The site on this Cro/Cl family transcriptional regulator poses a problem of mixed chemistry. Its helices and adjoining loops place hydrophobic side chains beside polar and charged ones, so a binder must cover nonpolar surface while making up for any water it strips from the polar groups.

Target sequence: MEELRIYLNALSLEQQHIFAKACGTSLGYLRKAISKDQKLGAELCVCIELISDKAISRKHLRPYDWKNIWLELMPD

Starting design, a minibinder of 91 residues: MNEREKQIFDFLLGSLIDLAATGKPSESDLQFAIRFAGASGQHMSDEAIERGFAKARRSAEKKLKTPKELEIFRRALAGVWEEIKRLRAAQ

In silico complex, binder last:
């Protein structure tokens, strides 16, 4: 979650709102989740990774259980 | 998720129109909107990308009234295509 906080803080406020809407959520939800260190849903994690151009990875957002969710990302 | 990708792409192209319509978009806001749009379109087919571009051009022609606003939008759209090509090459 710290990676997401750093990424958002580098954006202007307008850019932050556009980013959140593109991910299908709100800036308020993202800020609350960061503040409370809440797990984000798997679909939202994928959207964040996509829209951030992999600056934020779904592995960063769910470091403990991403392997159980995205089996296709496991090393061969 | 193909329909969701198209919806995100269309939204982000619309954000470029809205930025151009202000007449004075910050360069930072414009470049990040270009990058977001490129990222959202990087896995779409060329045909789907062109359909999104055509839709956005029609909307921009209805909304934007000055040559400068249209120039800002057209440059931004070209930037989206270049960003998609850059992202594809990096994969």
């Amino acid at each position: 979650m710290e990676e997401l906080r750093i990424y958002l803080n580098a954006l202007s406020l307008e850019q932050q709102h556009i980013f959140a809407k593109a991910c299908g959520t709100s800036l308020g939800y993202l800020r609350k989740a960061i503040s409370k260190d809440q797990k984000l849903g798997a679909e939202l994690c994928v959207c964040i990774e996509l829209i951030s151009d992999k600056a934020i990875s779904r592995k960063h957002l769910r470091p403990y259980d991403w392997k159980n969710i995205w089996l296709e990302l496991m090393p061969d | 998720m193909n329909e969701r990708e198209k919806q995100i792409f269309d939204f982000l192209l619309g954000s470029l129109i809205d930025l151009a319509a202000t007449g004075k978009p910050s360069e930072s806001d414009l470049q990040f909107a270009i990058r977001f749009a490129g990222a959202s379109g990087q896995h779409m087919s060329d045909e789907a990308i062109e359909r999104g571009f055509a839709k956005a051009r029609r909307s921009a022609e209805k909304k934007l009234k000055t040559p400068k606003e249209l120039e800002i939008f057209r440059r931004a759209l070209a930037g989206v295509w270049e960003e998609i090509k850059r992202l594809r090459a990096a994969q």

All structures and outcomes described here come from computation, and none is measured.

At the start, binder helix 1 sets Arg4 in a salt bridge with target Glu43, while its Phe11 and Leu12 rest on target Lys21 and Ala22. Helix 2 supplies hydrogen bonds from Ser28 and Asp29 and packing from Phe32, Phe36 and Ala39. Helix 4 approaches target Asp53. Each round makes its changes in the best design so far.

Round 1 tests S28Q and D29H, and predicted binding deteriorates relative to the starting design. In helix 2, binder Ser28 hydrogen-bonds to target Gln15, and binder Asp29 to target Ser12 and Gln15. Larger side chains may not fit this close polar network, although the variant has no reliable modelled placement to confirm it.

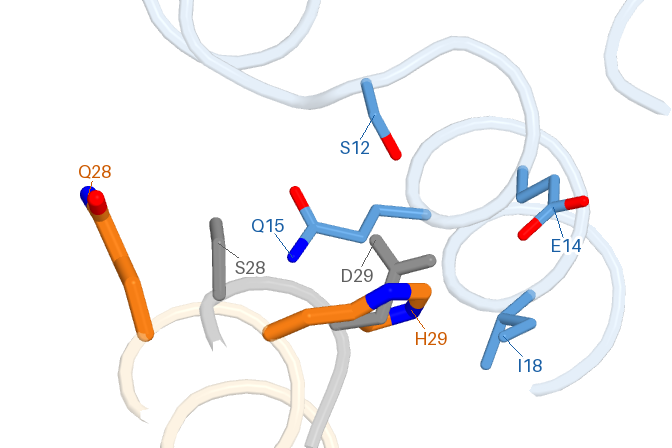
S28Q and D29H near target Ser12, Glu14 and Gln15, with old side chains in gray, new ones in orange and target residues in blue. Each close-up shows one of several predicted models, with close polar atoms joined by dashes; the text follows the consensus of the predictions, so the two can differ.

In round 2, L16I with D29N seems to disfavor the modelled complex. Binder Leu16, in helix 1, has no consistent target contact. Asparagine keeps the size of binder Asp29 but removes its charge, which could weaken the hydrogen bonds to target Ser12 and Gln15. The variant's own contacts are uncertain.

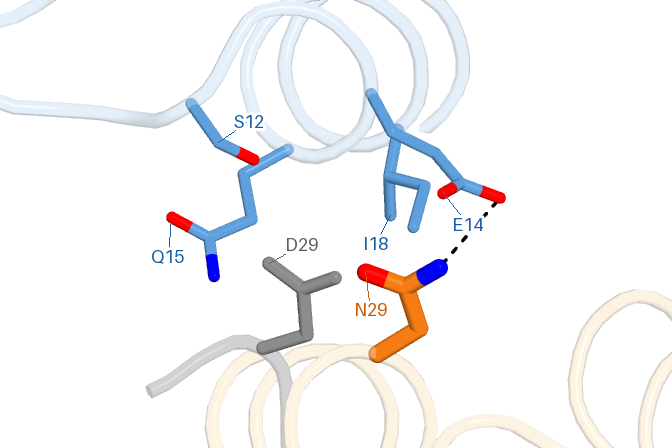
D29N beside target Ser12, Glu14, Gln15 and Ile18.

Introduced in round 3, R4G and S28A produce a predicted loss in binding, with no clear bound arrangement. Glycine removes the helix 1 side chain that lies against target Glu43 and pairs with its charge, and it may also loosen the helix. Alanine removes the binder hydroxyl beside target Gln15. Either change could be responsible.

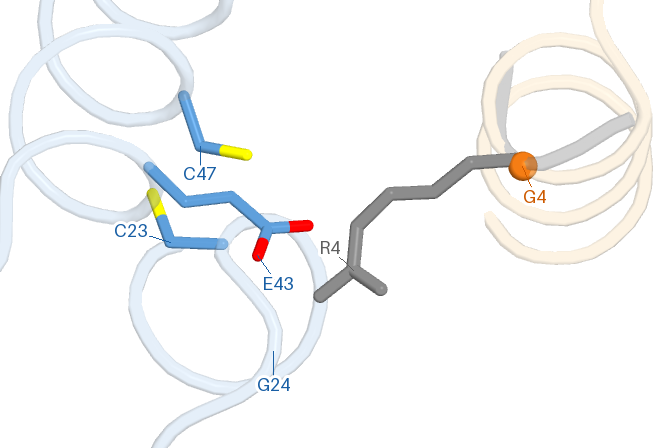
R4G, laid onto the earlier design's pose, near target Cys23, Glu43 and Cys47.

Round 4, D29L with F32Y: a worse binder in the prediction. Leucine cannot reproduce the side-chain hydrogen bonds of binder Asp29. One helical turn away, tyrosine adds a hydroxyl to the ring that covers target Leu11 and Gln15. Both may mismatch their surroundings, but the complex is too uncertain to show how.

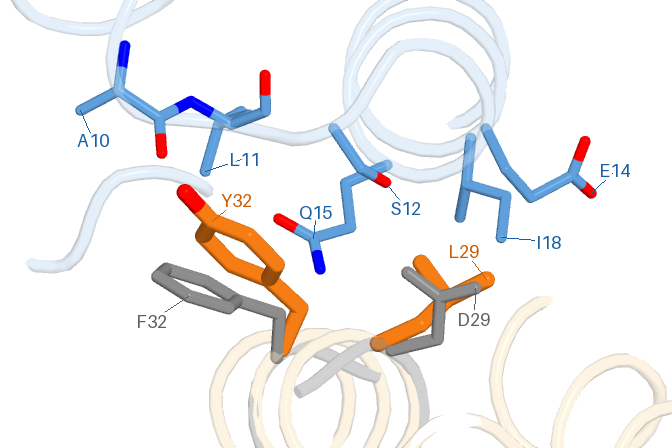
D29L and F32Y, overlaid on the earlier pose, with target Leu11, Ser12 and Gln15.

Consider T66S and L87R in round 5. Predicted affinity is neither appreciably raised nor lowered. Binder position 66, in a loop, makes no lasting target contact with either side chain. In helix 4, Leu87 only grazes target Asp53, whereas arginine lies against it and forms a salt bridge. Binder Asp29 gains packing against target Glu14, but binder Ala39 loses its contact with target Asp53. These shifts may offset one another, and the changes are not kept.

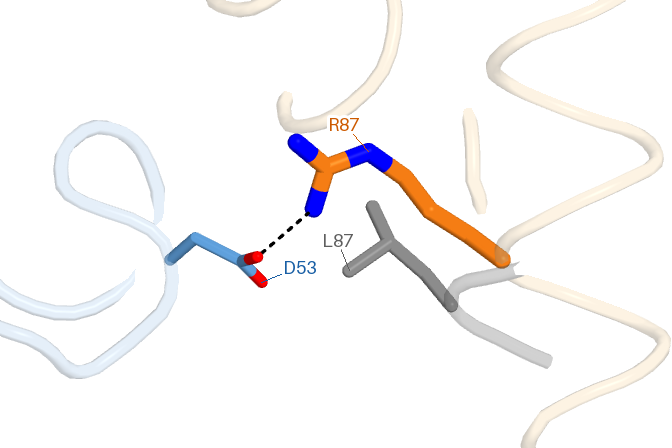
L87R beside target Asp53.

Round 6 brings D29S and A39H, and computed binding deteriorates. Serine is shorter than aspartate and neutral, so it may hold target Ser12 and Gln15 less well. Histidine puts a ring where the small binder Ala39 meets target Ile51 and Asp53, and could crowd them. Neither inference can be checked against a dependable structure.

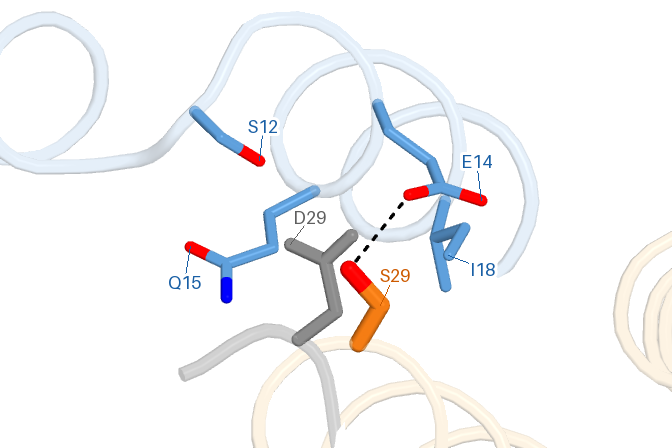
D29S with target Ser12, Glu14, Gln15 and Ile18.

Relative to the best design so far, L12W with R86F in round 7 seems to disfavor the predicted complex, whose geometry becomes uncertain. Tryptophan may be too bulky for the place where binder Leu12 meets target Ala22. Phenylalanine, meanwhile, cannot maintain the salt bridge from helix 4 to target Asp53.

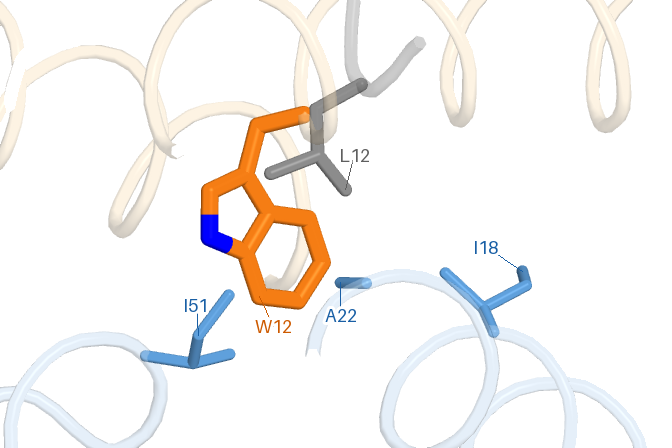
L12W near target Ile18, Ala22 and Ile51.

Introduced in round 8, F36D and E83I produce a loss in computed binding and leave the binder's placement unresolved. Binder Phe36 sits against target Leu11, Phe19 and Ile51, a nonpolar patch where burying a carboxylate should be costly. Replacing binder Glu83 removes a negative charge close to target Asp53, but any relief is not enough to compensate.

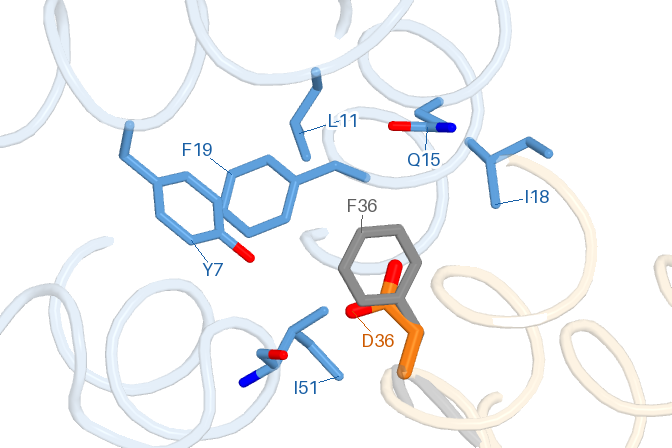
F36D, superimposed on the earlier pose, among target Leu11, Phe19 and Ile51.

Round 9, Q42P with G52L: a binder predicted to be worse. Binder Gln42, in helix 2, only brushes target Leu50 and Asp53, and binder Gly52, in helix 3, has no regular partner on the target. Proline may distort its helix, or leucine may crowd the binder's own fold. No trustworthy complex emerges to distinguish these possibilities.

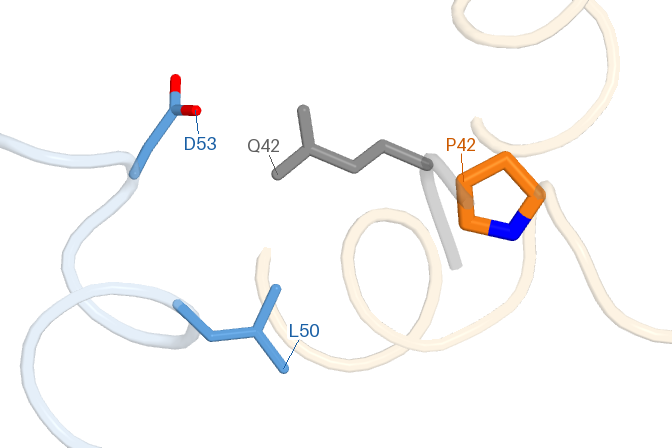
Q42P near target Leu50 and Asp53.

Consider K6E and A78S in round 10. Expected affinity is lowered, and the binding mode becomes unclear. Neither binder Lys6 in helix 1 nor Ala78 in helix 4 consistently touches the target, so the contacts do not explain this result.

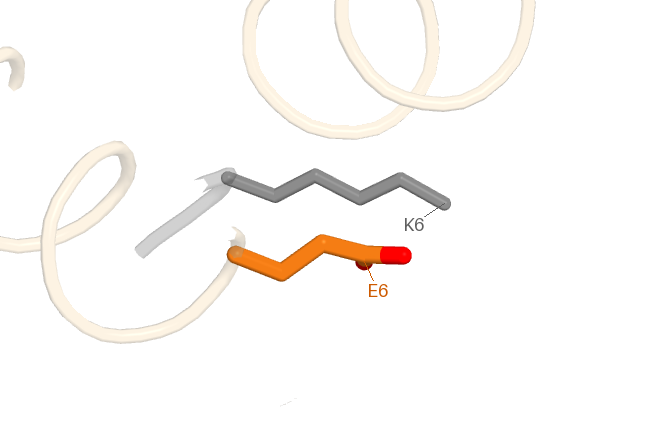
K6E, with no target residue close enough to be drawn.

Round 11 tests F32N and S40R, and modelled binding deteriorates. Asparagine gives up the aromatic surface that binder Phe32 lays over target Leu11 and Gln15. Further along helix 2, arginine puts a long, charged side chain where Ser40 skims target Ile51. Both plausibly suit nonpolar neighbours poorly, though the new contacts cannot be assigned.

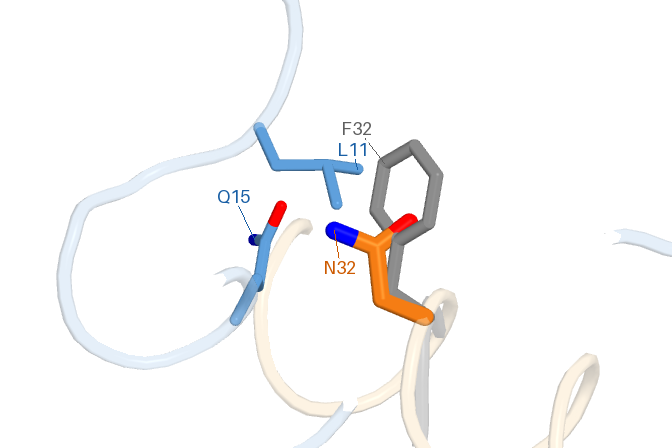
F32N, laid onto the earlier pose, beside target Leu11 and Gln15.

In round 12, E5M with S40V seems to favor the predicted complex by a large margin over the best design so far. Binder Glu5 has no steady partner on the target, and binder Ser40 hardly reaches target Ile51. Their replacements, Met5 in helix 1 and Val40 in helix 2, both pack against target Leu50. Covering this hydrophobic residue is a likely source of the gain, although neither change can be credited alone. Elsewhere, binder Ser15 meets target Ile18, and binder Ser28 loses a hydrogen bond to target Gln15. Binder Asp29 settles against that glutamine, near the like charge of target Glu14. Both changes are carried forward.

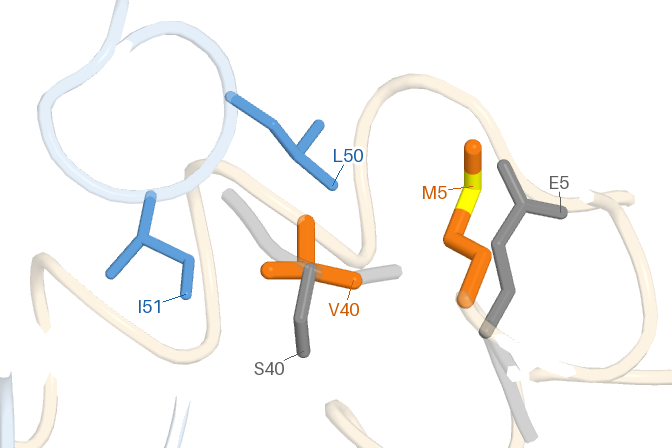
E5M and S40V with target Leu50 and Ile51.

Introduced into this new best design in round 13, F11L and L12S produce a large loss in predicted binding. Binder Phe11 covers target Lys21 and Ala22, and binder Leu12 also rests on that alanine, whereas the smaller replacements make only glancing contact. Binder Met5, Ser15 and Asp29 lose their respective contacts with target Leu50, Ile18 and Ser12. New packing of binder Ile8 on target Cys47 and binder Leu19 on target Ile18 does not compensate, nor does a salt bridge from binder Asp18 to target Lys21. The pattern suggests that helix 1 shifts when its central packing is reduced.

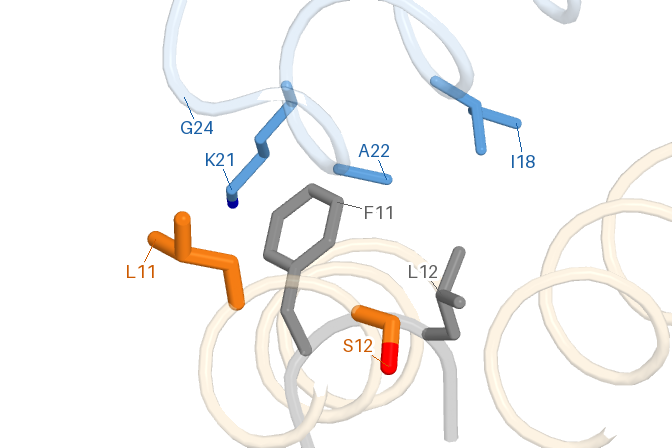
F11L and L12S near target Ile18, Lys21, Ala22 and Gly24.

Round 14, F11L with L12W: a far worse binder by prediction, with no well-defined position on the target. Added bulk at binder position 12 does not make up for removing the neighbouring ring from target Lys21 and Ala22. Each change has appeared in another losing pair, but neither has been tested alone.

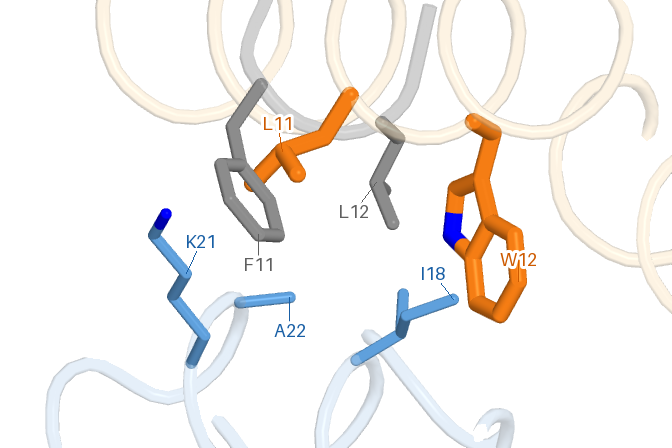
F11L and L12W beside target Ile18, Lys21 and Ala22.

Consider D29R and L87R in round 15. Computed affinity is lowered. Binder Arg29 replaces a repulsion from target Glu14 with a salt bridge and makes a backbone hydrogen bond with target Gln15, but the bond to target Ser12 disappears. Binder Arg87 exchanges packing on target Asp53 for another salt bridge. Target Ile18 trades binder Ser15 for binder Phe36, and binder Ala39 leaves target Ile51. Since L87R belongs to a neutral pair in round 5, D29R is the likelier cause, perhaps because an exposed ion pair repays less than the close contacts it displaces.

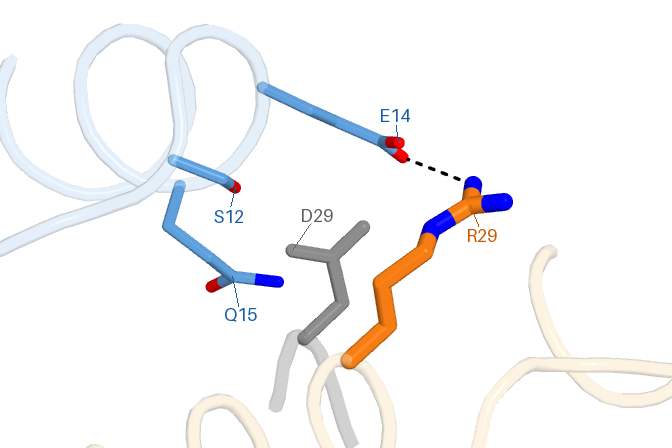
D29R with target Ser12, Glu14 and Gln15.

Round 16 brings I8T and S26D, and predicted binding persists essentially unchanged. Threonine keeps the contact of binder Ile8, in helix 1, with target Ile51 and also reaches target Ala22, possibly because it retains a branched shape and a methyl group. Binder loop position 26 has no stable contact before or after. Binder Ser28 regains its hydrogen bond to target Gln15, while binder Asp29 and Phe36 pack against target Glu14 and Ile18, respectively. These additions bring no net benefit, and the changes are set aside.

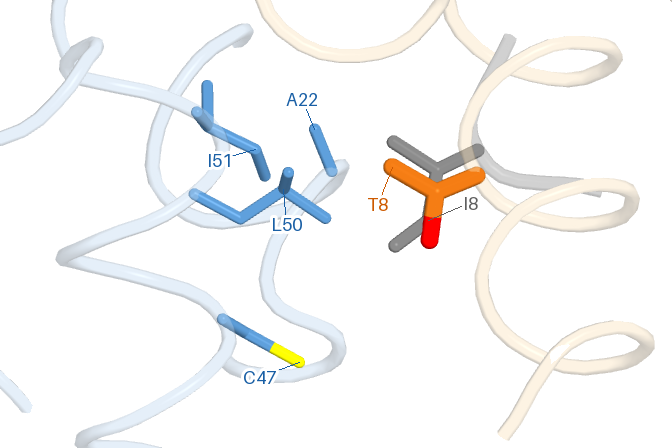
I8T among target Ala22, Cys47, Leu50 and Ile51.

In round 17, L12Y with D29E seems to disfavor the modelled complex strongly. Tyrosine places a large ring opposite target Ala22, while glutamate keeps the charge of binder Asp29 but extends it by one carbon, perhaps overshooting target Ser12. Poor fit at either site is plausible, but the variant cannot be positioned with confidence.

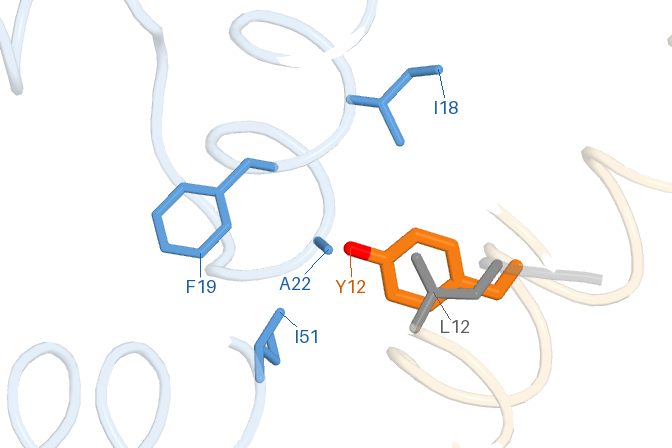
L12Y near target Ile18, Phe19, Ala22 and Ile51.

Introduced into the best design so far in round 18, M5K and F36I produce a gain in predicted binding. Binder Lys5 only grazes target Leu50, where methionine packs. Binder Ile36 keeps target Ile51 but gives up the phenylalanine's contacts with target Leu11, Gln15 and Phe19, and binder Phe32 now reaches Phe19. Binder Asp29 shifts its packing from target Gln15 to Glu14, with their charges no longer close, and binder Ser15 leaves target Ile18. The smaller isoleucine may let helix 2 seat better, but the contacts do not fully explain the gain or separate the changes. Both are kept.

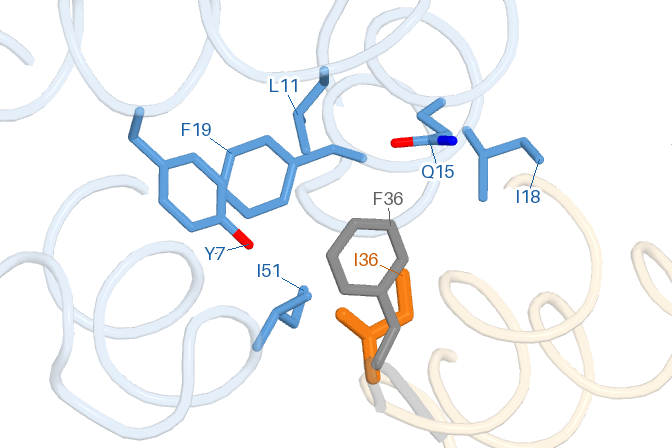
F36I among target Leu11, Gln15, Phe19 and Ile51.

The round 18 design is the best overall. It differs from the start by E5K, F36I and S40V, is predicted to bind far better, and has a confidently modelled interface.

Final sequence: MNERKKQIFDFLLGSLIDLAATGKPSESDLQFAIRIAGAVGQHMSDEAIERGFAKARRSAEKKLKTPKELEIFRRALAGVWEEIKRLRAAQ

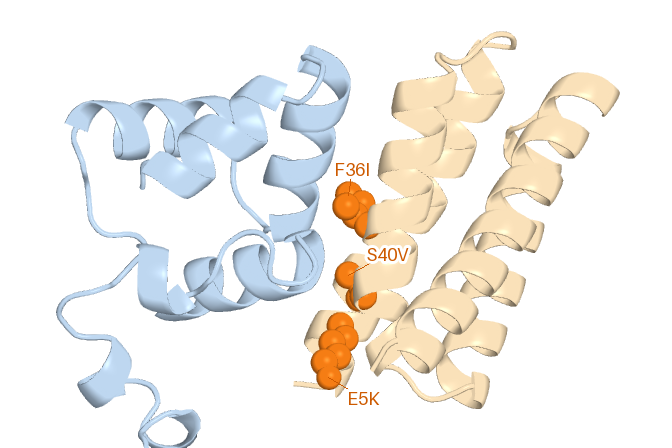
The whole final complex, with the target in pale blue, the binder in pale orange and the side chains that differ from the start as orange spheres.

The predictions favor a binder that covers the target's nonpolar surface with closely fitted hydrophobic side chains. On helix 2, this means aromatic Phe32 over target Leu11, Gln15 and Phe19, with branched Ile36 on target Ile51 and Val40 on target Leu50 and Ile51. On helix 1, it means Phe11 and a medium-sized Leu12 against target Lys21 and Ala22. Binder positions 5 and 8 appear more tolerant.

Around this core, the favored polar residues are the short binder Ser28 and Asp29 at target Gln15 and Ser12, and a positive binder Arg4 opposite target Glu43. In the final model, binder Ala39 and Gln42 also engage target Asp53, and binder His43 helps cover target Leu50.

Because the changes come in pairs, the cautions are inferences. The predictions argue against replacing binder Asp29, shrinking position 11, making position 12 either small and polar or aromatic, and putting strongly polar or charged groups at positions 32, 36 or 40. They give no reason to trade fitted packing and hydrogen bonds for extra salt bridges.